# Mutating a minibinder against a cupin domain

The target is a bacterial Cupin type-2 domain-containing protein.

Target sequence: MRKTVTLFATTALALTLASGTASATPGSGVAGTILAQKTIGHTDYTLREITVQPGGYTGWHFHDGTLYAYVKAGTLTHNLADCSIDGIFAAGRAFTEKPDQVHIGRNLGTTPLVLEVLYVLPAGSPLSEDAPDPGCGF

Starting binder: QPPFDPEGRRAEISYDEATQALIISFFRLTEDGPRLTRRQTFQISPPGAPPDENGNPKLEVIEERFDDDQ

Modelled complex:
Amino acid sequence: MRKTVTLFATTALALTLASGTASATPGSGVAGTILAQKTIGHTDYTLREITVQPGGYTGWHFHDGTLYAYVKAGTLTHNLADCSIDGIFAAGRAFTEKPDQVHIGRNLGTTPLVLEVLYVLPAGSPLSEDAPDPGCGF
Amino acid sequence: QPPFDPEGRRAEISYDEATQALIISFFRLTEDGPRLTRRQTFQISPPGAPPDENGNPKLEVIEERFDDDQ
């Protein structure tokens, strides 16, 4: 009997590869550009302009340092991981984000939301780190 | 320094020790070279100053416009 046991190479695959990082909630309708970037000592300073289309959102995430944000256009609805709104910021307003605090930015309006964000992070840090969806249903 | 973006925009970050402020200067590339269009000044409380009502460093932001930047 030369019954070739065709191994089902189904194994392995793959899946383990995909699960190496966060089970992130991906953003939707978000685009950004870096307008400035500078490292001084052990601190990275990055200025990013972020546009969130109507109905868009950043996904659930956090940062390894302090962010200083300015709303250039539109209105930001900002939620924490307990699903509460900790801020609604119209154009012309500024706010900060604490390190290690999971949050999401949402554009519940009908016009583009434009943010100008200064990231003040330990050198070598990513701009954001994905976080699991806490189950807020939105 | 990053290159100008597709719309000809770039910014520069500086720190003014005398005022302890972070300054962001926004530029747009024109046929005559880069032109300052906006400046944001982030006035950050010095170390040891009391935080704001949410436990964050106090933050004042002033925006100045010098051109038609929207």

All structures and effects here are computed: each verdict comes from a prediction of the interface, not from an experiment.

## Step 1: R9L

Q: The starting binder is our first parent, the design to beat. Its R9, on strand 1, forms a salt bridge with target E49, near positively charged target K72. What does leucine do here?

A: R9L is predicted to be deleterious. The binder cannot be placed reliably, perhaps because leucine has no charge to pair with E49.

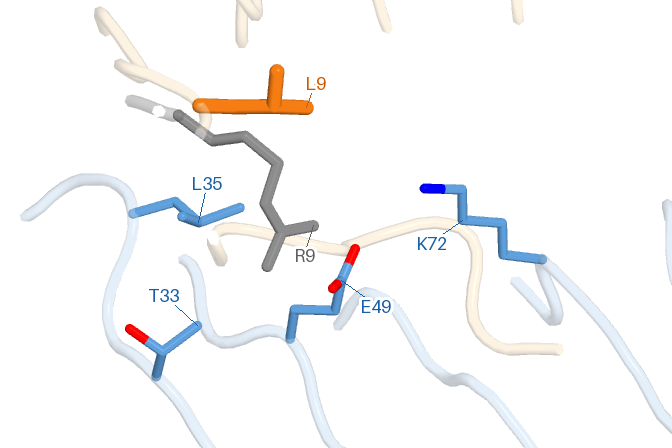
R9L overlaid on the parent's pose, with the old side chain gray, the new one orange and target T33, L35, E49 and K72 blue. Dashes in these pictures mark polar contacts in a single prediction; the discussion ignores those that don't recur across predictions.

## Step 2: R9Y

Q: What if tyrosine replaces that arginine opposite target E49?

A: Predicted binding is reduced, and the pose is uncertain. A hydroxyl can donate a hydrogen bond, but apparently cannot stand in for arginine's charged tip.

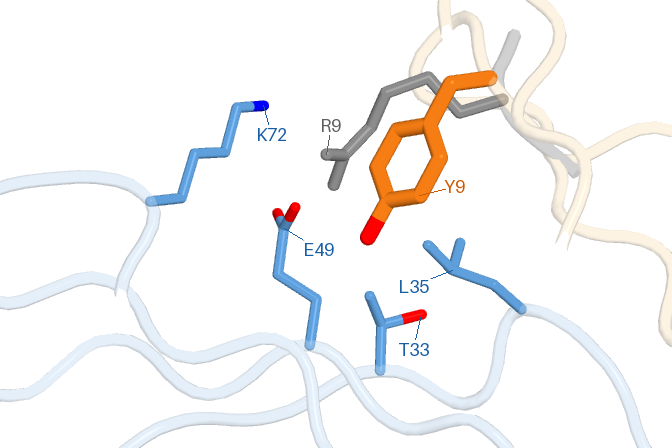
R9Y overlaid on the parent's pose, with target T33, L35, E49 and K72.

## Step 3: R38K

Q: Binder R38, on strand 3, lies against target K72 and forms a salt bridge with target E116. How does lysine compare?

A: It scores below the parent, with no dependable pose. The charge is preserved, so arginine's reach or hydrogen-bonding geometry may matter.

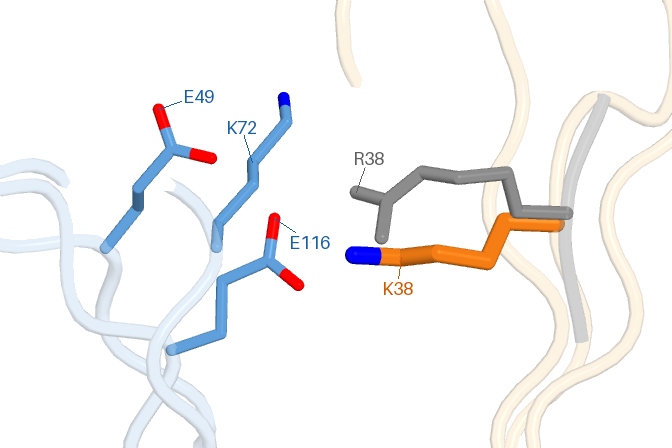
R38K overlaid on the parent's pose, with target E49, K72 and E116.

## Step 4: I44R

Q: Binder I44, also on strand 3, rests against target Y68. What happens with arginine?

A: The mutation is predicted to be neutral, and the parent stays. R44 finds no lasting partner, suggesting that the contact with Y68 is dispensable.

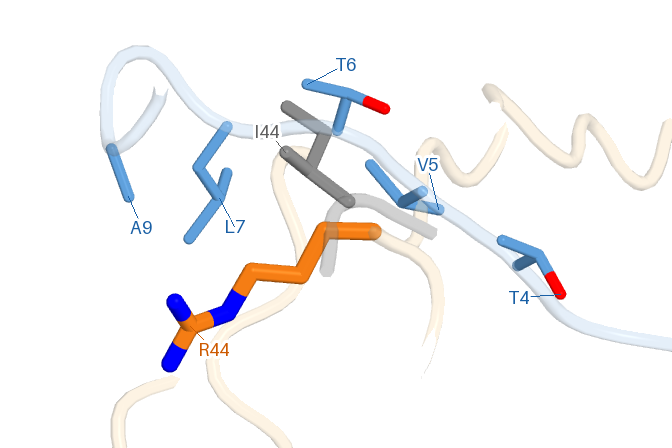
I44R with the parent overlaid on the new pose, beside target T4, V5, T6, L7 and A9.

## Step 5: R9K

Q: Can lysine take over binder R9's pairing with target E49?

A: R9K is disfavored by the calculation, and its placement is unclear. Since leucine, tyrosine and lysine all fall short, the site seems to need arginine's long, forked shape beyond charge alone.

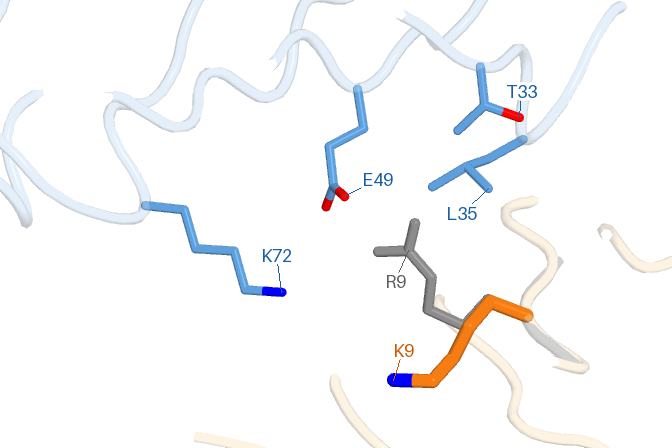
R9K overlaid on the parent's pose, with target T33, L35, E49 and K72.

## Step 6: N56W

Q: In a binder loop, N56 hydrogen-bonds to target T96 and touches target K98. How does tryptophan fare?

A: The predicted effect is negative. No trustworthy pose emerges; the rigid double ring may be too bulky here.

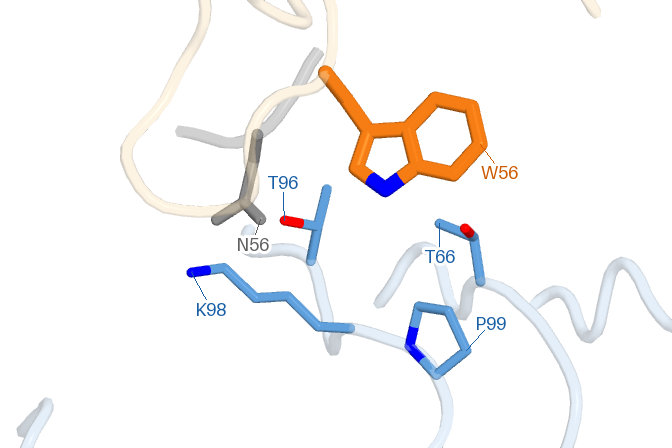
N56W overlaid on the parent's pose, with target T66, T96, K98 and P99.

## Step 7: R10V

Q: Binder R10, on strand 1, only grazes target L35. Does switching to valine matter?

A: R10V scores below the parent and cannot be positioned with confidence. So faint a contact does not explain the loss.

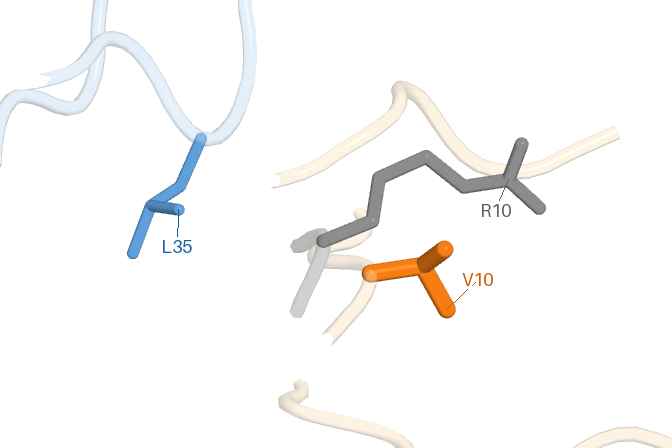
R10V overlaid on the parent's pose, with target L35.

## Step 8: I44G

Q: What if glycine removes the side chain that binder I44 lays against target Y68?

A: Predicted binding is essentially unchanged. G44 has no persistent contact, and binder I13 loses its backbone hydrogen bond to target K38. Isoleucine again seems optional at 44, though the parent keeps it.

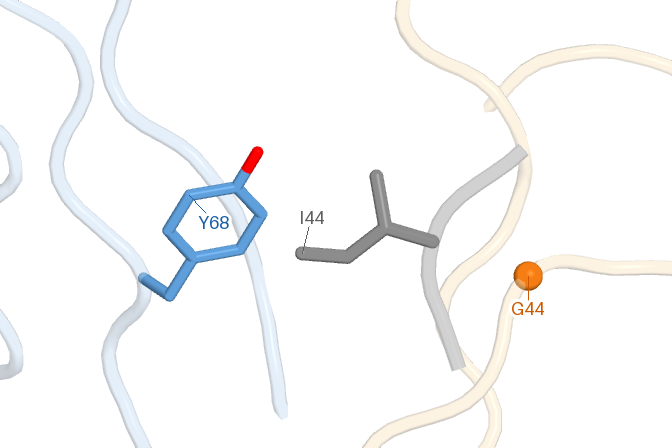
I44G beside target Y68.

## Step 9: F26Y

Q: Binder F26, on strand 2, sits against target L35, L47 and E116. What does tyrosine's extra hydroxyl do?

A: Predicted binding is improved, and F26Y becomes the parent. The ring keeps its neighbors and adds a hydrogen bond to E116, the likely source of the gain: tyrosine suits a spot where leucines border an acid. Elsewhere, binder I13 reaches target T46 and binder N54 meets target D86, while binder Q40 leaves target Y70.

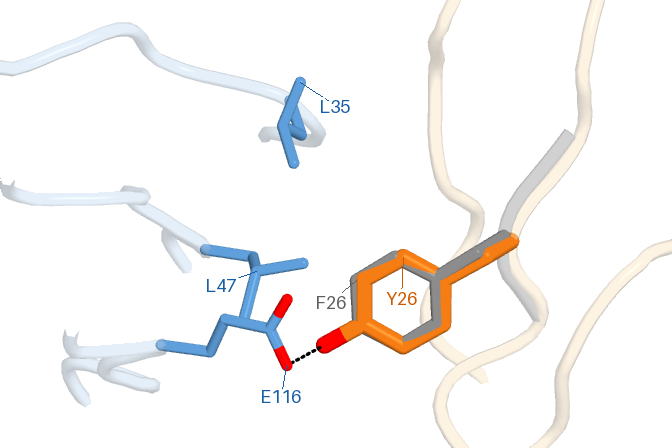
F26Y with target L35, L47 and E116.

## Step 10: S25R

Q: Binder S25, on strand 2, has no regular partner on the target. What comes of a much longer arginine?

A: S25R is predicted to be neutral and is not kept. Arginine finds no partner either. Side chains alternate faces along a strand, so this one probably points away.

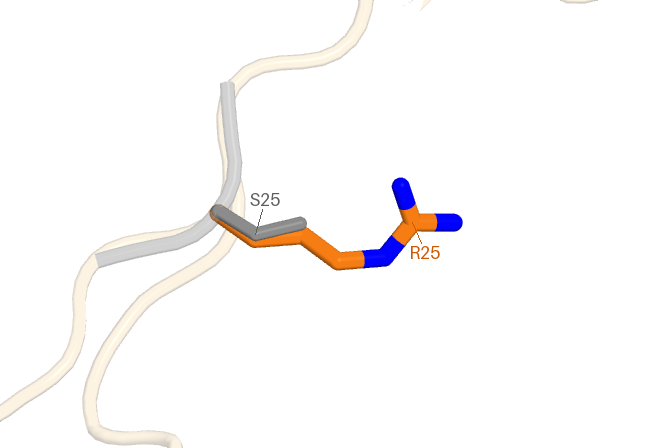
S25R, with no target residue near enough to draw.

## Step 11: P2L

Q: Binder P2, in the N-terminal loop, touches target A36. How does leucine compare?

A: It scores about level with the parent, which stays. L2 spreads across target I34, L35 and A36, but extra contact from a presumably mobile tail may be worth little.

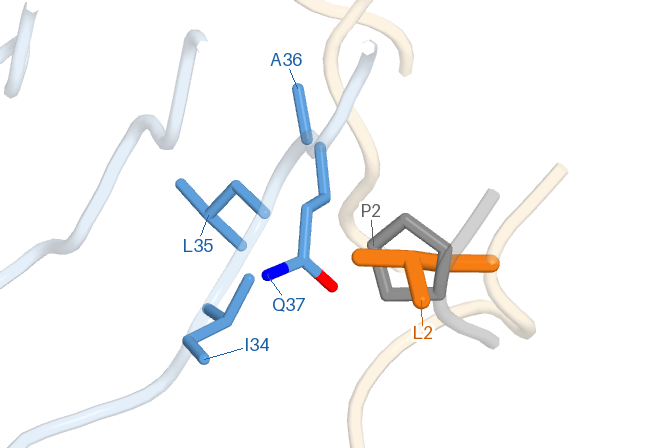
P2L with the parent overlaid on the new pose, beside target I34, L35, A36 and Q37.

## Step 12: I13W

Q: Binder I13, on strand 1, nestles among target A36, Y45, T46 and L118, with a backbone hydrogen bond to target K38. What does tryptophan do there?

A: The predicted effect is strongly negative, leaving no reliable pose. A space that fits isoleucine probably cannot hold so large a ring.

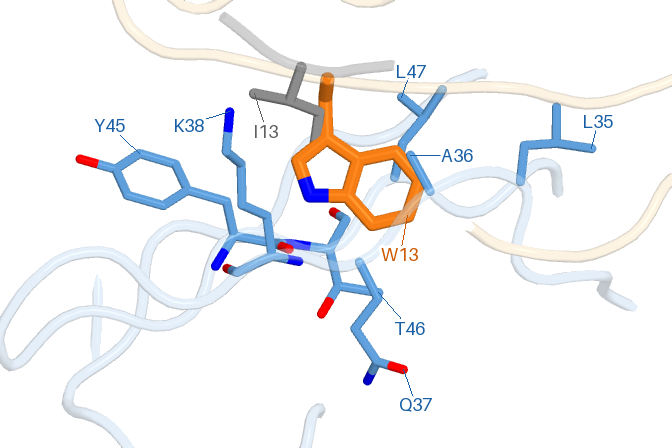
I13W overlaid on the parent's pose, with target residues including A36, K38, Y45 and T46.

## Step 13: I44A

Q: What about alanine in place of binder I44, the neighbor of target Y68?

A: I44A is disfavored by the calculation. A44 makes no sustained contact, and binder I13 loses touch with target T46. Glycine and arginine were tolerated in the earlier parent, so the contacts offer no clear explanation.

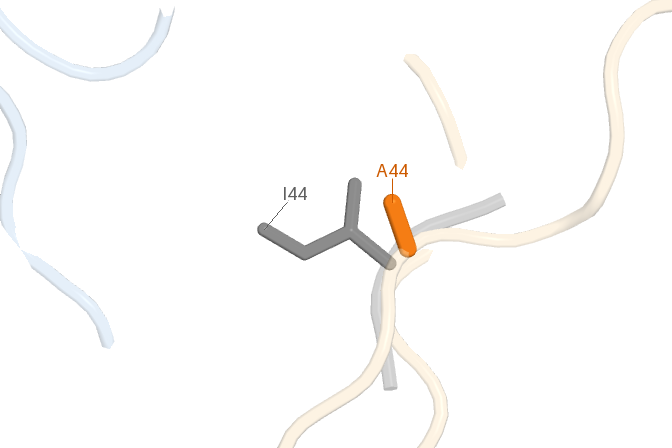
I44A with the parent overlaid on the new pose and no target residue near enough to draw.

## Step 14: R9L

Q: With Y26 in the binder, its R9 still pairs with target E49. How does leucine fare in this parent?

A: Predicted binding is sharply reduced, and the pose is again unresolved. The added hydrogen bond apparently cannot make up for losing this arginine.

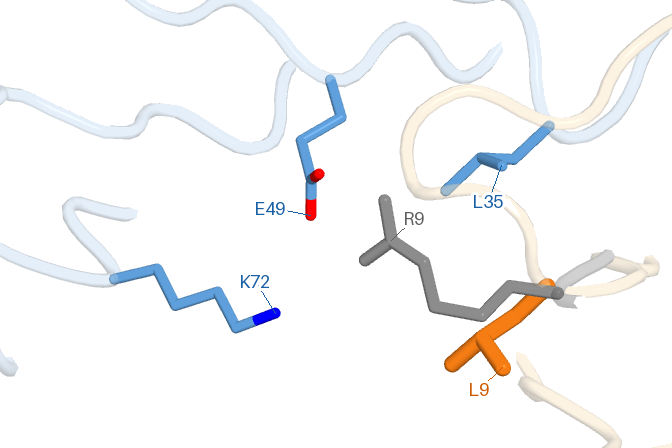
R9L overlaid on the parent's pose, with target L35, E49 and K72.

## Step 15: E12D

Q: Binder E12, on strand 1, just brushes target A36. What follows from shortening it to aspartate?

A: The predicted effect is negligible, so E12 stays. D12 forms a salt bridge with target K38, but the cost of taking both charges from water may cancel the benefit.

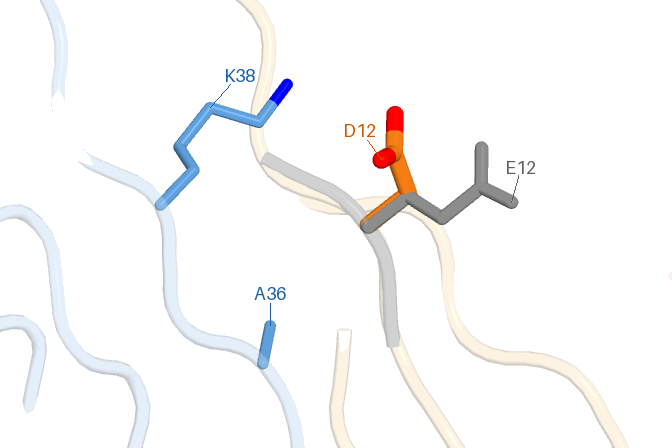
E12D with target A36 and K38.

## Step 16: L22F

Q: Binder L22, on strand 2, contacts target Y45, Y68 and L118. What does phenylalanine do there?

A: L22F is predicted to be strongly beneficial and joins F26Y in the parent. F22 keeps those contacts and extends to target V120, probably filling this aromatic and aliphatic patch more completely. Binder I13 also gains packing against target K38 and L47, and binder N56 hydrogen-bonds to the backbone of target T96.

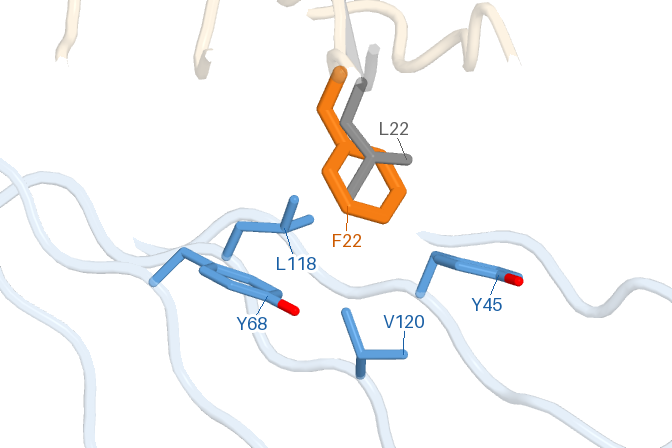
L22F with target Y45, Y68, L118 and V120.

## Step 17: I44W

Q: Binder I44 still leans on target Y68. What if it grows into tryptophan?

A: Predicted binding is about the same, and I44 stays. W44 lies against target T96 instead, while binder N56 loses its hold on the T96 backbone and on target K98. Gains and losses may cancel.

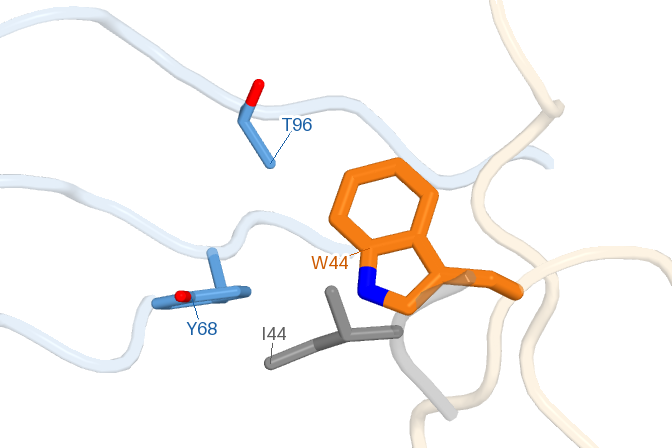
I44W with target Y68 and T96.

## Step 18: Q40I

Q: Binder Q40, on strand 3, hydrogen-bonds to target E116. How does nonpolar isoleucine compare?

A: Q40I is predicted to be neutral and is not adopted. I40 contacts target Y70 and E116, but the hydrogen bond disappears, as does binder R38's salt bridge. New packing plausibly offsets the lost polar interactions.

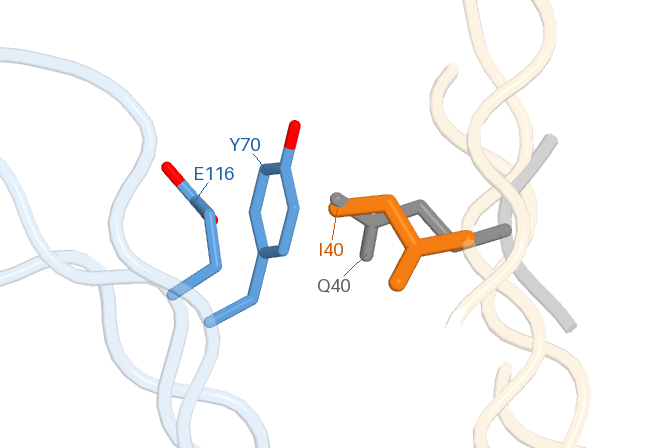
Q40I with target Y70 and E116.

## Step 19: N56L

Q: Binder N56 now hydrogen-bonds to the backbone of target T96 and touches target K98. What happens with leucine?

A: The calculation has no real preference, so the parent stays. L56 rests against both residues without the hydrogen bond. Size may therefore explain tryptophan's earlier result better than polarity does, although the parents differ.

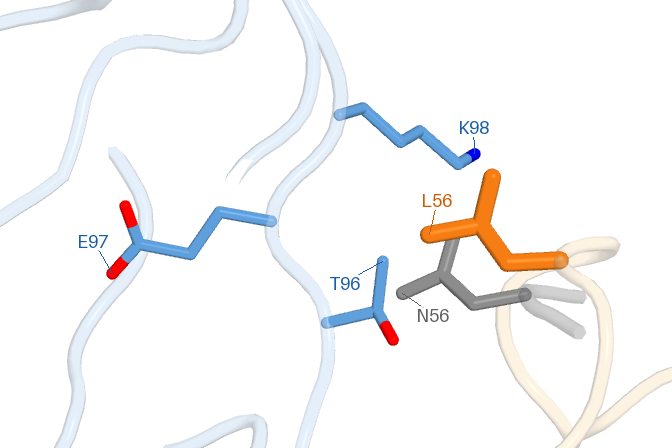
N56L with target T96, E97 and K98.

## The resulting design: L22F+F26Y

The best design is L22F+F26Y, which scores far above the start and has a confidently predicted interface.

Final sequence: QPPFDPEGRRAEISYDEATQAFIISYFRLTEDGPRLTRRQTFQISPPGAPPDENGNPKLEVIEERFDDDQ

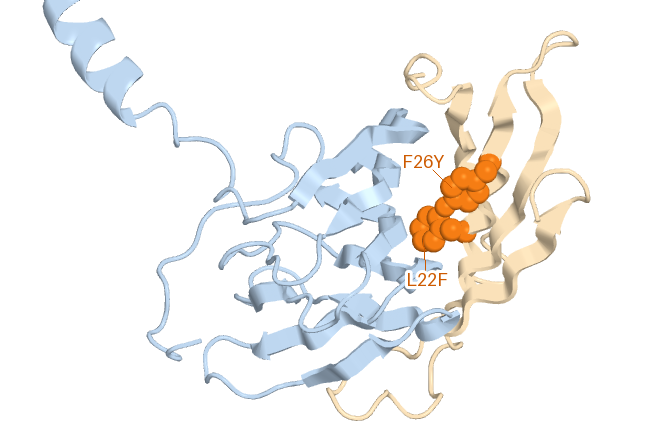
The final complex, with the target pale blue, the binder pale orange and the mutated side chains F22 and Y26 as orange spheres.

## What does this target want from a binder?

The predictions favor a strand that pairs with the target's backbone, as binder A11 does with target L35, beside a closely fitted hydrophobic core. Binder I13, F22 and I24 together cover target Y45, L47, Y68, L118 and V120. Phenylalanine is preferred over leucine at 22, and isoleucine over tryptophan at 13. Binder F42, L59 and V61 extend the packing around target Y68, Y70 and A94, but are untested.

Beside this core, the target's acids appear to want particular partners: arginine at binder position 9 for E49, and tyrosine at 26 and arginine at 38 for E116.

Added contacts at binder positions 2, 12 and 40 bring no predicted gain. The calculations argue against replacing binder R9, against tryptophan at 13 or 56, against lysine at 38 and, for unclear reasons, against R10V and I44A.